# Side-chain changes in a minibinder against a Roadblock/LAMTOR2 domain protein

The target was a Roadblock/LAMTOR2 domain-containing protein from a Planctomycetota bacterium.

Target sequence: MRPSETDQKLRKQRLVFYEDDIERINKALENYQNLSRSRCNMLIDVEGHPVTQVGSTDGIDLETIAALVAASFAATKQVAKILGENEFTSLTHQGKHESIQLSLVGNRTILATIFDSEETTIGMVMFYTKELVEKLQSIFEGIQNRKAPERDLFNENALGDLDNVLDDMFGDV

Starting binder sequence: MIERLKRRLKARARRLAGKSEKERKFAERVIYLINRAESEEEAIALFREFLKAVKNGEWPYII

Backbone model:
């Protein structure tokens, strides 16, 4: 039996991360950090909320950086449209010492890589970023495609319970 | 009307949320997402995820 169109749409667009999903993502980020020699790697949703991070966050306000990263992507979307692109998939901000590489992963997350020009280069970071983005996309697809029948603690009675709740709210019971 | 549905789902989520910090943060996340839902079906699906989390005692992160 196919899930409803509403359930299919939500499952295709939203990601629900359990602890083991986050652990798998963190392992990929740790390997990437070692290869790229980056300082800190963060996965951020496009609305500016951090999902997870690895590496040194000393002196970094993660909530503020996540919000500014998301705003940065959003701010350049009009520029991308002028150039005939739907959106940019990558942005680089280079400082004298500290730099940040931003890469879109799927349609809802941004990988933010903070690195020091004395430890690595943008070229090295971008080289390994391609592999990491592909790995993360594969992980996200696995999460998205997790379907019934999983071991479902949300059984048919729970669906009936939701229907009853909605009926009560609309006066239908 | 989607706004009436959203208000009812959010109110129910607040009443059903437990008192632990994890439960409060999860409920706040779900309420935030329901606010931004573009369809009644999306809002209902988010509430179903909330009910599943409450029954399982697991508080995932939804993006």

All structures and binding outcomes here are computational predictions, and none was measured.

## The terminal strand and nearby helices

The first variant changed binder arginine 8 to methionine, tyrosine 32 to valine and isoleucine 63 to tryptophan, and it scored below the starting design. No reliable bound arrangement emerged. Originally, Arg8 had rested on target Met169, Tyr32 had hydrogen-bonded to target Glu47, and the strand residue Ile63 had lain against target Leu15, Phe17 and Asp45. Any of the changes could have been responsible.

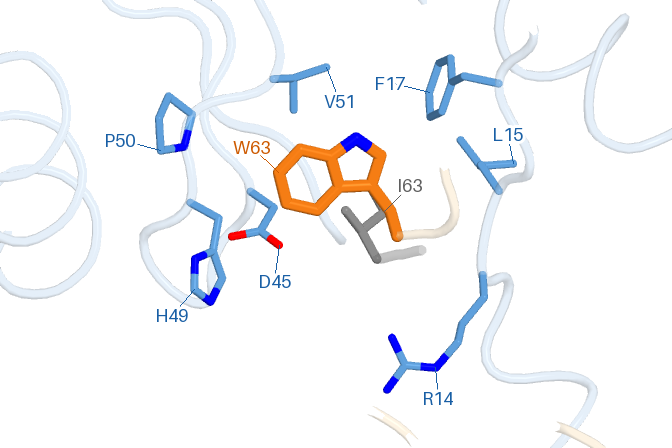
Isoleucine 63 to tryptophan near target Leu15, Phe17 and Asp45, with the old side chain in gray, the new one in orange and target residues in blue. Each close-up shows one of several predicted models, with close polar atoms joined by dashes; the text counts only contacts that most of the models share.

Changing tyrosine 61 to isoleucine increased predicted affinity. This strand position kept its backbone hydrogen bond to target Phe17, but where tyrosine had packed only against target Val51, isoleucine also engaged Phe17 and Ile22. An aliphatic side chain probably fitted this nonpolar patch better. The variant became the working design.

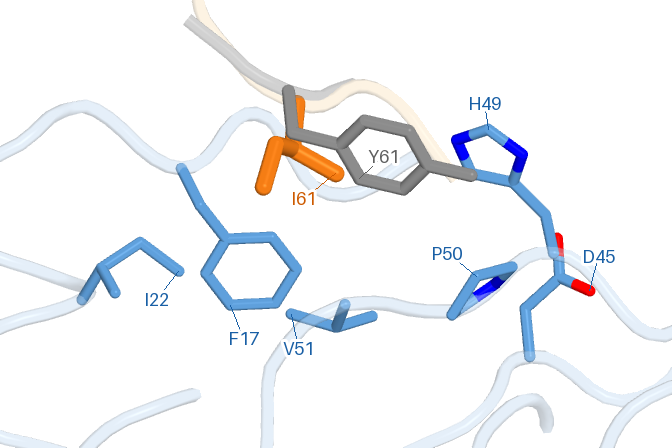
Tyrosine 61 to isoleucine, with target Phe17, Ile22 and Val51.

A variant combining leucine 51 to arginine, lysine 52 to arginine and proline 60 to methionine was predicted to bind more weakly. In helix 3, Arg52 added a salt bridge with target Asp152 to the existing one with Asp7, although it approached the like-charged Arg11. Position 51 lost its packing against target Leu162, and the binder shifted. The working design stayed as it was.

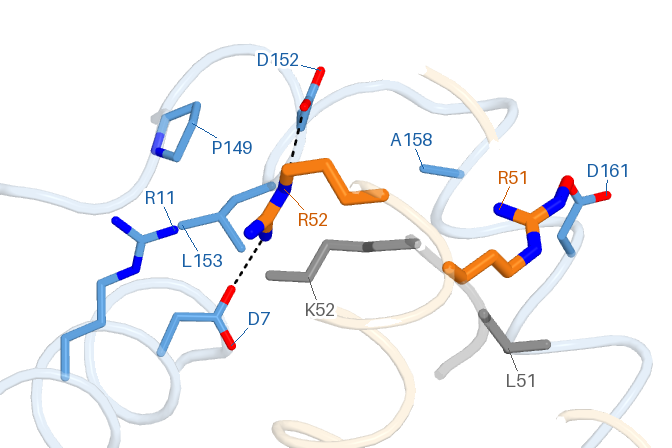
Lysine 52 to arginine and leucine 51 to arginine, with target Asp7, Arg11, Asp152 and Ala158.

Predicted affinity also decreased with leucine 33 to glutamine, alanine 45 to phenylalanine and isoleucine 63 to aspartate. Asp63 hydrogen-bonded to target Arg14 and Thr109, but it gave up side-chain packing on Leu15 and Val51 and placed a negative charge beside target Asp45. Repulsion was a plausible cost, though the bulkier Phe45, now against target Leu10 and Arg14, may have contributed.

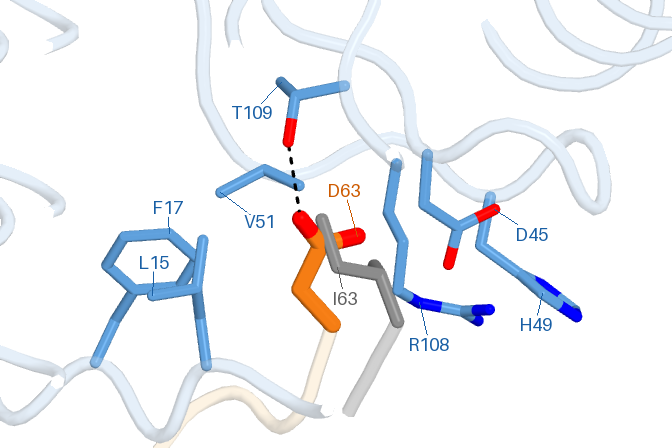
Isoleucine 63 to aspartate, with target Leu15, Phe17, Asp45 and Thr109.

## The third helix and adjoining loop

On its own, proline 60 to methionine scored far below the working design. The proline, in the loop before the strand, had packed against target Val16 and Tyr18; without it, the complex could not be modelled with confidence. Its rigid ring may have steadied the loop in this background.

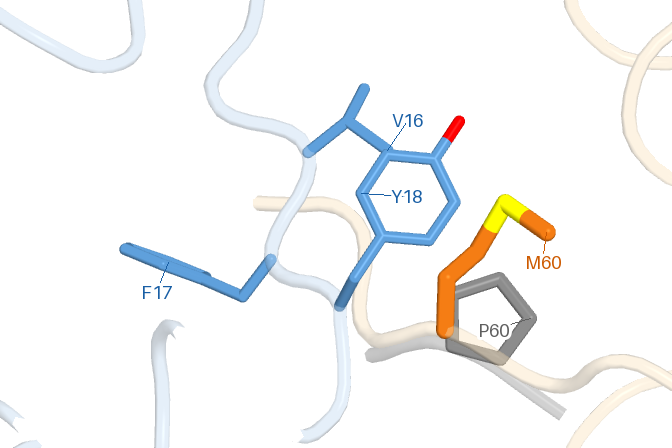
Proline 60 to methionine, with target Val16, Phe17 and Tyr18.

Phenylalanine 26 to methionine, leucine 51 to arginine and proline 60 to methionine were together predicted to tighten binding. Met60 lay against target Tyr18, while neither Met26 nor Arg51 touched the target consistently. The binder shifted, and its helix 1 gained a salt bridge from Arg8 to target Asp163 and packing on Leu166. The effect of Met60 evidently depended on its companions, and all three changes entered the working design.

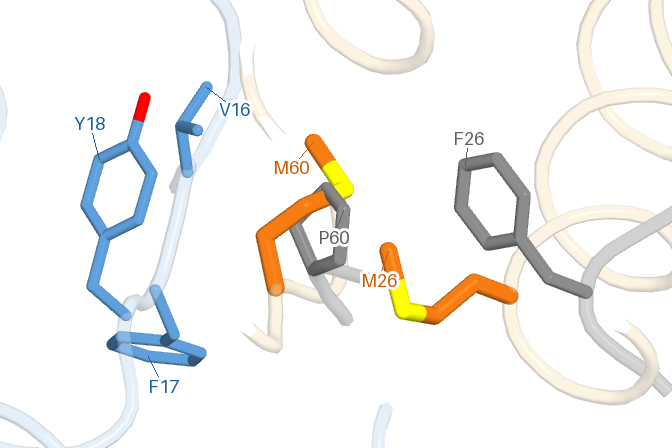
Proline 60 to methionine and phenylalanine 26 to methionine, with target Val16, Phe17 and Tyr18.

The combination of arginine 48 to alanine, lysine 55 to arginine and tryptophan 59 to phenylalanine was expected to hurt badly. Ala48 touched target Phe170 but could not replace arginine's salt bridges to Asp7 and Asp152. Phe59 kept target Glu19 while losing Tyr18 and Ile22. Either loss might have explained the decline.

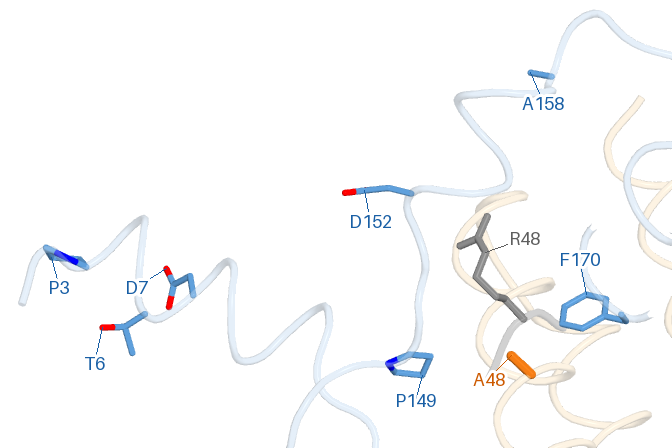
Arginine 48 to alanine, with target Asp7, Asp152 and Phe170.

Predicted affinity fell steeply with leucine 5 to tyrosine, arginine 8 to isoleucine and arginine 29 to tyrosine. Tyr5 and Ile8 both packed against target Leu166, but position 8 lost its salt bridge to Asp163, and position 29, in helix 2, traded a salt bridge with target Asp45 for a hydrogen bond. The shifted binder also lost the bond between its Tyr32 and target Glu47, so no single cause stood out.

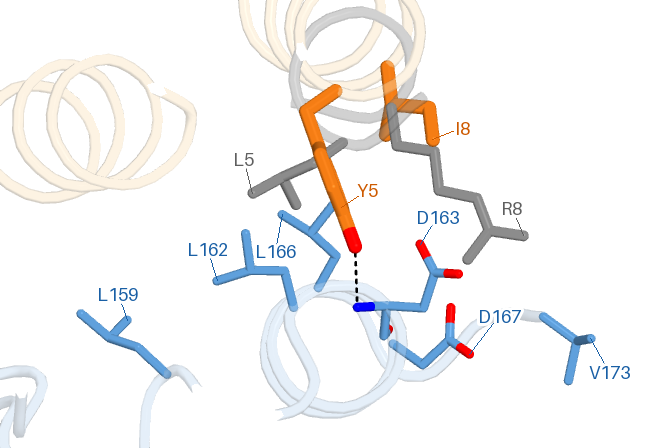
Arginine 8 to isoleucine and leucine 5 to tyrosine, with target Leu162, Asp163 and Leu166.

With alanine 45 to isoleucine alone, the binder was predicted to bind much more weakly. Alanine had sat against target Thr6 and Leu10, whereas isoleucine met Asp7 and Leu10. Binder Arg48 lost its salt bridge to target Asp152, and binder Trp59 left target Tyr18. Helix 3 apparently had little room here for a larger side chain.

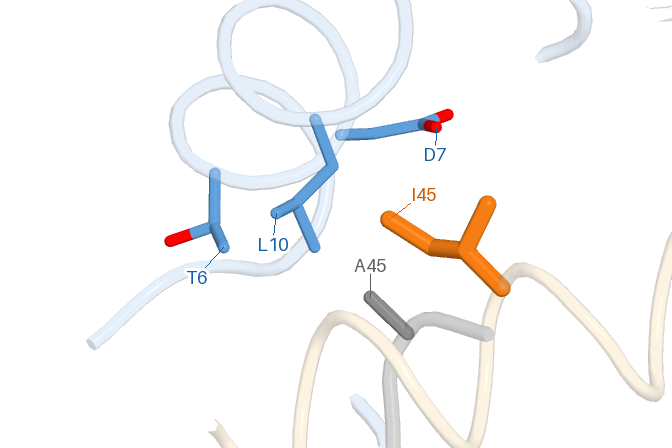
Alanine 45 to isoleucine, with target Thr6, Asp7 and Leu10.

Tryptophan 59 to asparagine likewise scored far below the working design. The large indole ring had spanned target Tyr18, Glu19 and Ile22, of which asparagine reached only Glu19. Phenylalanine had shown the same loss, suggesting that this loop position needed tryptophan's breadth.

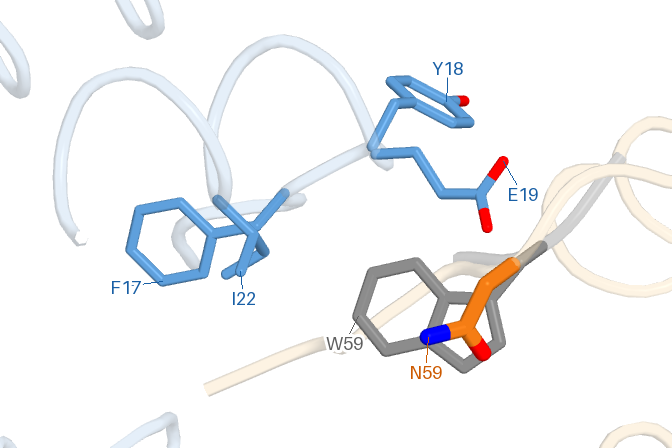
Tryptophan 59 to asparagine, with target Tyr18, Glu19 and Ile22.

Changing arginine 48 to lysine caused a large decrease in predicted affinity. Although still positive, lysine made no lasting contact where arginine had bridged target Asp7 and Asp152. Binder Ala45 and Leu46 also came away from target Leu10. The reach and multiple hydrogen-bond donors of arginine's guanidinium group seemed to matter beyond charge alone.

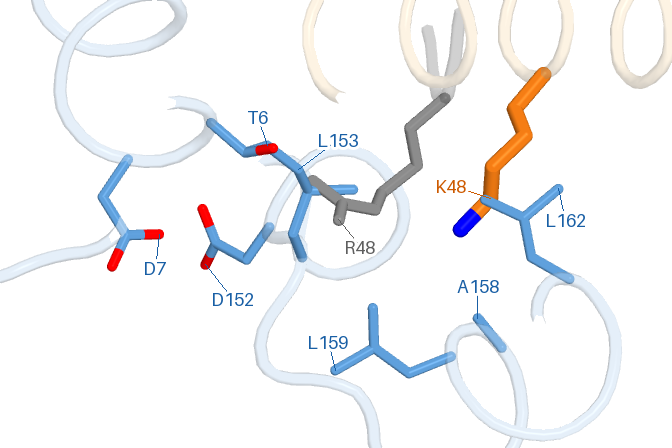
Arginine 48 to lysine, with target Asp7, Asp152 and Leu162.

Lysine 52 to arginine, made singly, was expected to help. Arginine kept the salt bridge to target Asp7 and added packing against Pro149, which perhaps outweighed its proximity to Arg11. As the binder shifted, its Arg48 exchanged the bridge to target Asp152 for a hydrogen bond to the backbone of Pro3. This became the working design.

It differed from the earlier variant with Arg51, Arg52 and Met60 only in having Met26. That residue therefore appeared beneficial in this background, for reasons the contacts did not reveal.

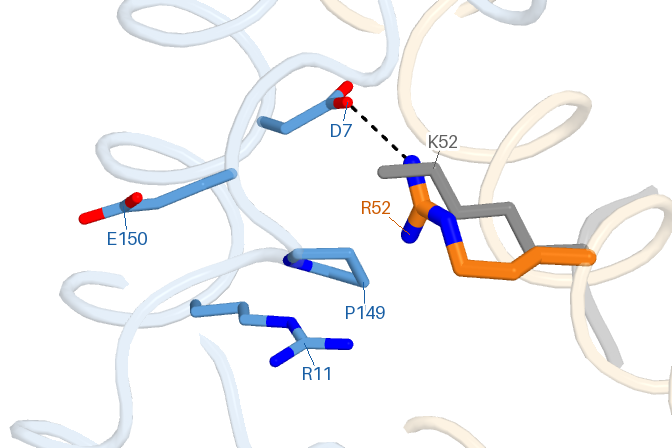
Lysine 52 to arginine, with target Asp7, Arg11 and Pro149.

## The strand and the helical faces

A variant with arginine 29 to proline, phenylalanine 47 to isoleucine and isoleucine 61 to methionine scored far below the working design. It yielded no dependable model of the complex. Arg29 had paired with target Asp45, Phe47 had lain on target Leu162, and Ile61 on target Phe17. Proline tends to disrupt helices, which made it a likely but unproven cause.

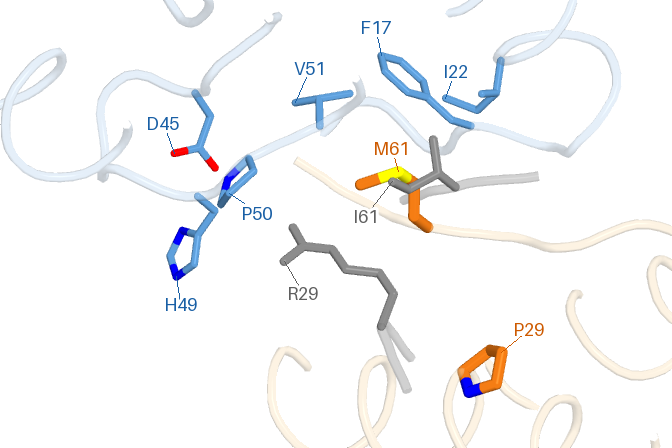
Isoleucine 61 to methionine and arginine 29 to proline, with target Phe17, Asp45, His49 and Val51.

Much weaker binding was also predicted for arginine 36 to glutamate, glutamate 42 to aspartate and isoleucine 62 to arginine. Again the binder's placement was uncertain. Arg36 had formed a salt bridge with target Glu47 and Glu42 with target Arg14, while Ile62 had packed against target Arg14 and Val16. The new residues at 36 and 62 would each have faced a like charge, a possible source of repulsion.

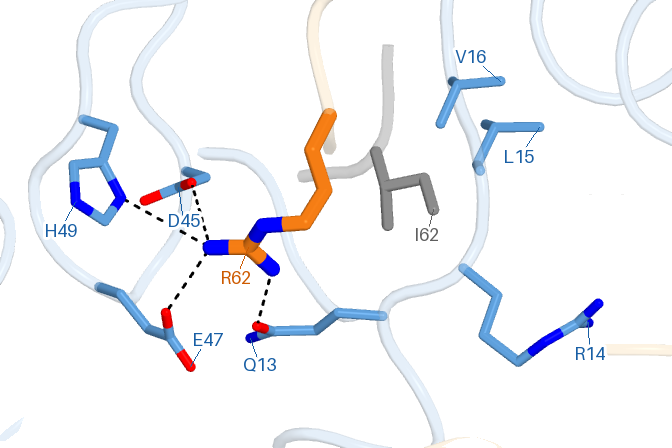
Isoleucine 62 to arginine, with target Arg14, Leu15 and Val16.

Together, arginine 24 to glutamine, arginine 48 to alanine and tryptophan 59 to tyrosine sharply decreased predicted affinity. Position 24 remained without a regular partner. Ala48 abandoned target Pro3, Asp7 and Leu159 for Phe170, and Tyr59 retained only target Glu19. Both losses echoed the single changes at these positions.

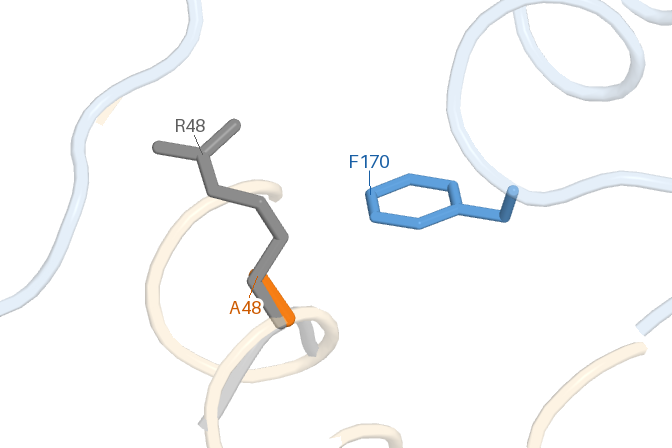
Arginine 48 to alanine near target Phe170, with the old binder overlaid on the new pose.

Arginine 48 to alanine with arginine 52 to tyrosine and lysine 55 to arginine was expected to hurt greatly. Tyr52 packed against target Tyr18 and Pro149, but neither it nor Ala48 could form a salt bridge with target Asp7. The new aromatic contact apparently did not compensate, and Arg55 found no stable partner.

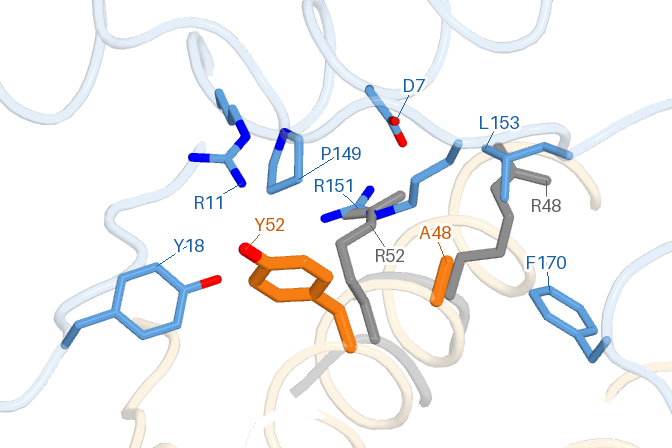
Arginine 48 to alanine and arginine 52 to tyrosine, with target Asp7, Tyr18, Pro149 and Phe170.

The variant carrying arginine 29 to asparagine, lysine 55 to histidine and isoleucine 61 to methionine was predicted to bind more tightly. Asn29 withdrew from the target, giving up a salt bridge to Asp45 but also escaping the like-charged Arg14. His55 packed against target Phe154, and Met61 kept the backbone bond to target Phe17 while its side chain met Val51. Binder Arg51 gained a salt bridge to target Asp152. The gain could not be assigned to one change, and all three were carried forward.

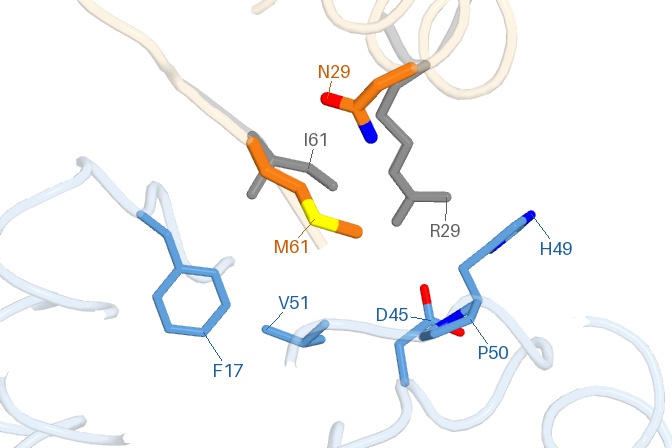
Isoleucine 61 to methionine and arginine 29 to asparagine, with target Phe17, Asp45, His49 and Val51.

Leucine 5 to tryptophan, tyrosine 32 to lysine and phenylalanine 47 to histidine scored below this new working design. Position 5 moved from target Met169 to Leu166, Lys32 lacked tyrosine's hydrogen bond to target Glu47, and His47 offered target Leu162 a more polar ring. Binder Arg51 also lost its salt bridge, so the cost may have been shared.

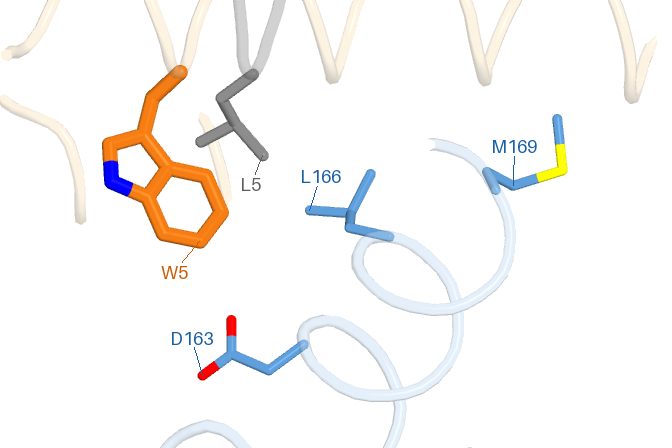
Leucine 5 to tryptophan, with target Asp163, Leu166 and Met169.

Predicted affinity dropped markedly with leucine 33 to phenylalanine, arginine 51 to alanine and isoleucine 62 to valine. Phe33 gained packing on target Arg14 and His49. Ala51, however, touched only target Ala158, where arginine had engaged Asp152, Phe154 and Leu162, and the shorter Val62 no longer reached target Val16. These losses probably outweighed the added packing.

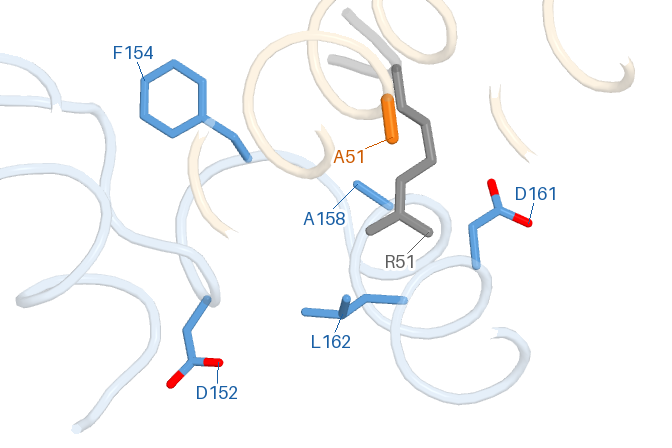
Arginine 51 to alanine, with target Asp152, Phe154, Ala158 and Leu162.

## What the target asks of a binder

The best design was the one that introduced Asn29, His55 and Met61, retaining Met26, Arg51, Arg52 and Met60 from earlier variants. It scored far above the starting design, and its interface was predicted with confidence.

Final binder sequence: MIERLKRRLKARARRLAGKSEKERKMAENVIYLINRAESEEEAIALFREFRRAVHNGEWMMII

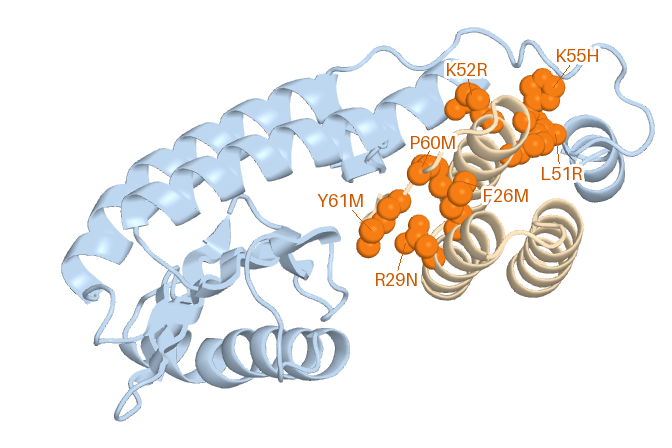
The final complex, with the target in pale blue, the binder in pale orange and side chains differing from the start as orange spheres.

The predictions favored a binder strand at positions 61 to 63, hydrogen-bonded through its backbone to target Leu15 and Phe17. Its side chains were best kept nonpolar and non-aromatic, covering target Val16, Phe17 and Val51. In the preceding loop, Trp59 provided a broad surface against target Tyr18 and Ile22.

In helix 3, the predictions favored a small residue at 45 against target Leu10, and arginines at 48 and 52 facing target Asp7. Arg51 and Arg52 also paired with target Asp152. Supporting contacts, not tested singly, included binder Phe47 on target Leu162, His55 on Phe154, Tyr32 with Glu47, Glu42 with Arg14, and helix 1 against Met169.

The clearest changes to avoid were added bulk at 45, a smaller side chain at 59 and the loss of arginine at 48, even to lysine. Combined changes also argued, less firmly, against like charges beside target Arg14, Asp45 or Glu47, and against proline within helix 2. Replacing Pro60 was favored only in particular company, so its value had to be judged in the context of the whole binder.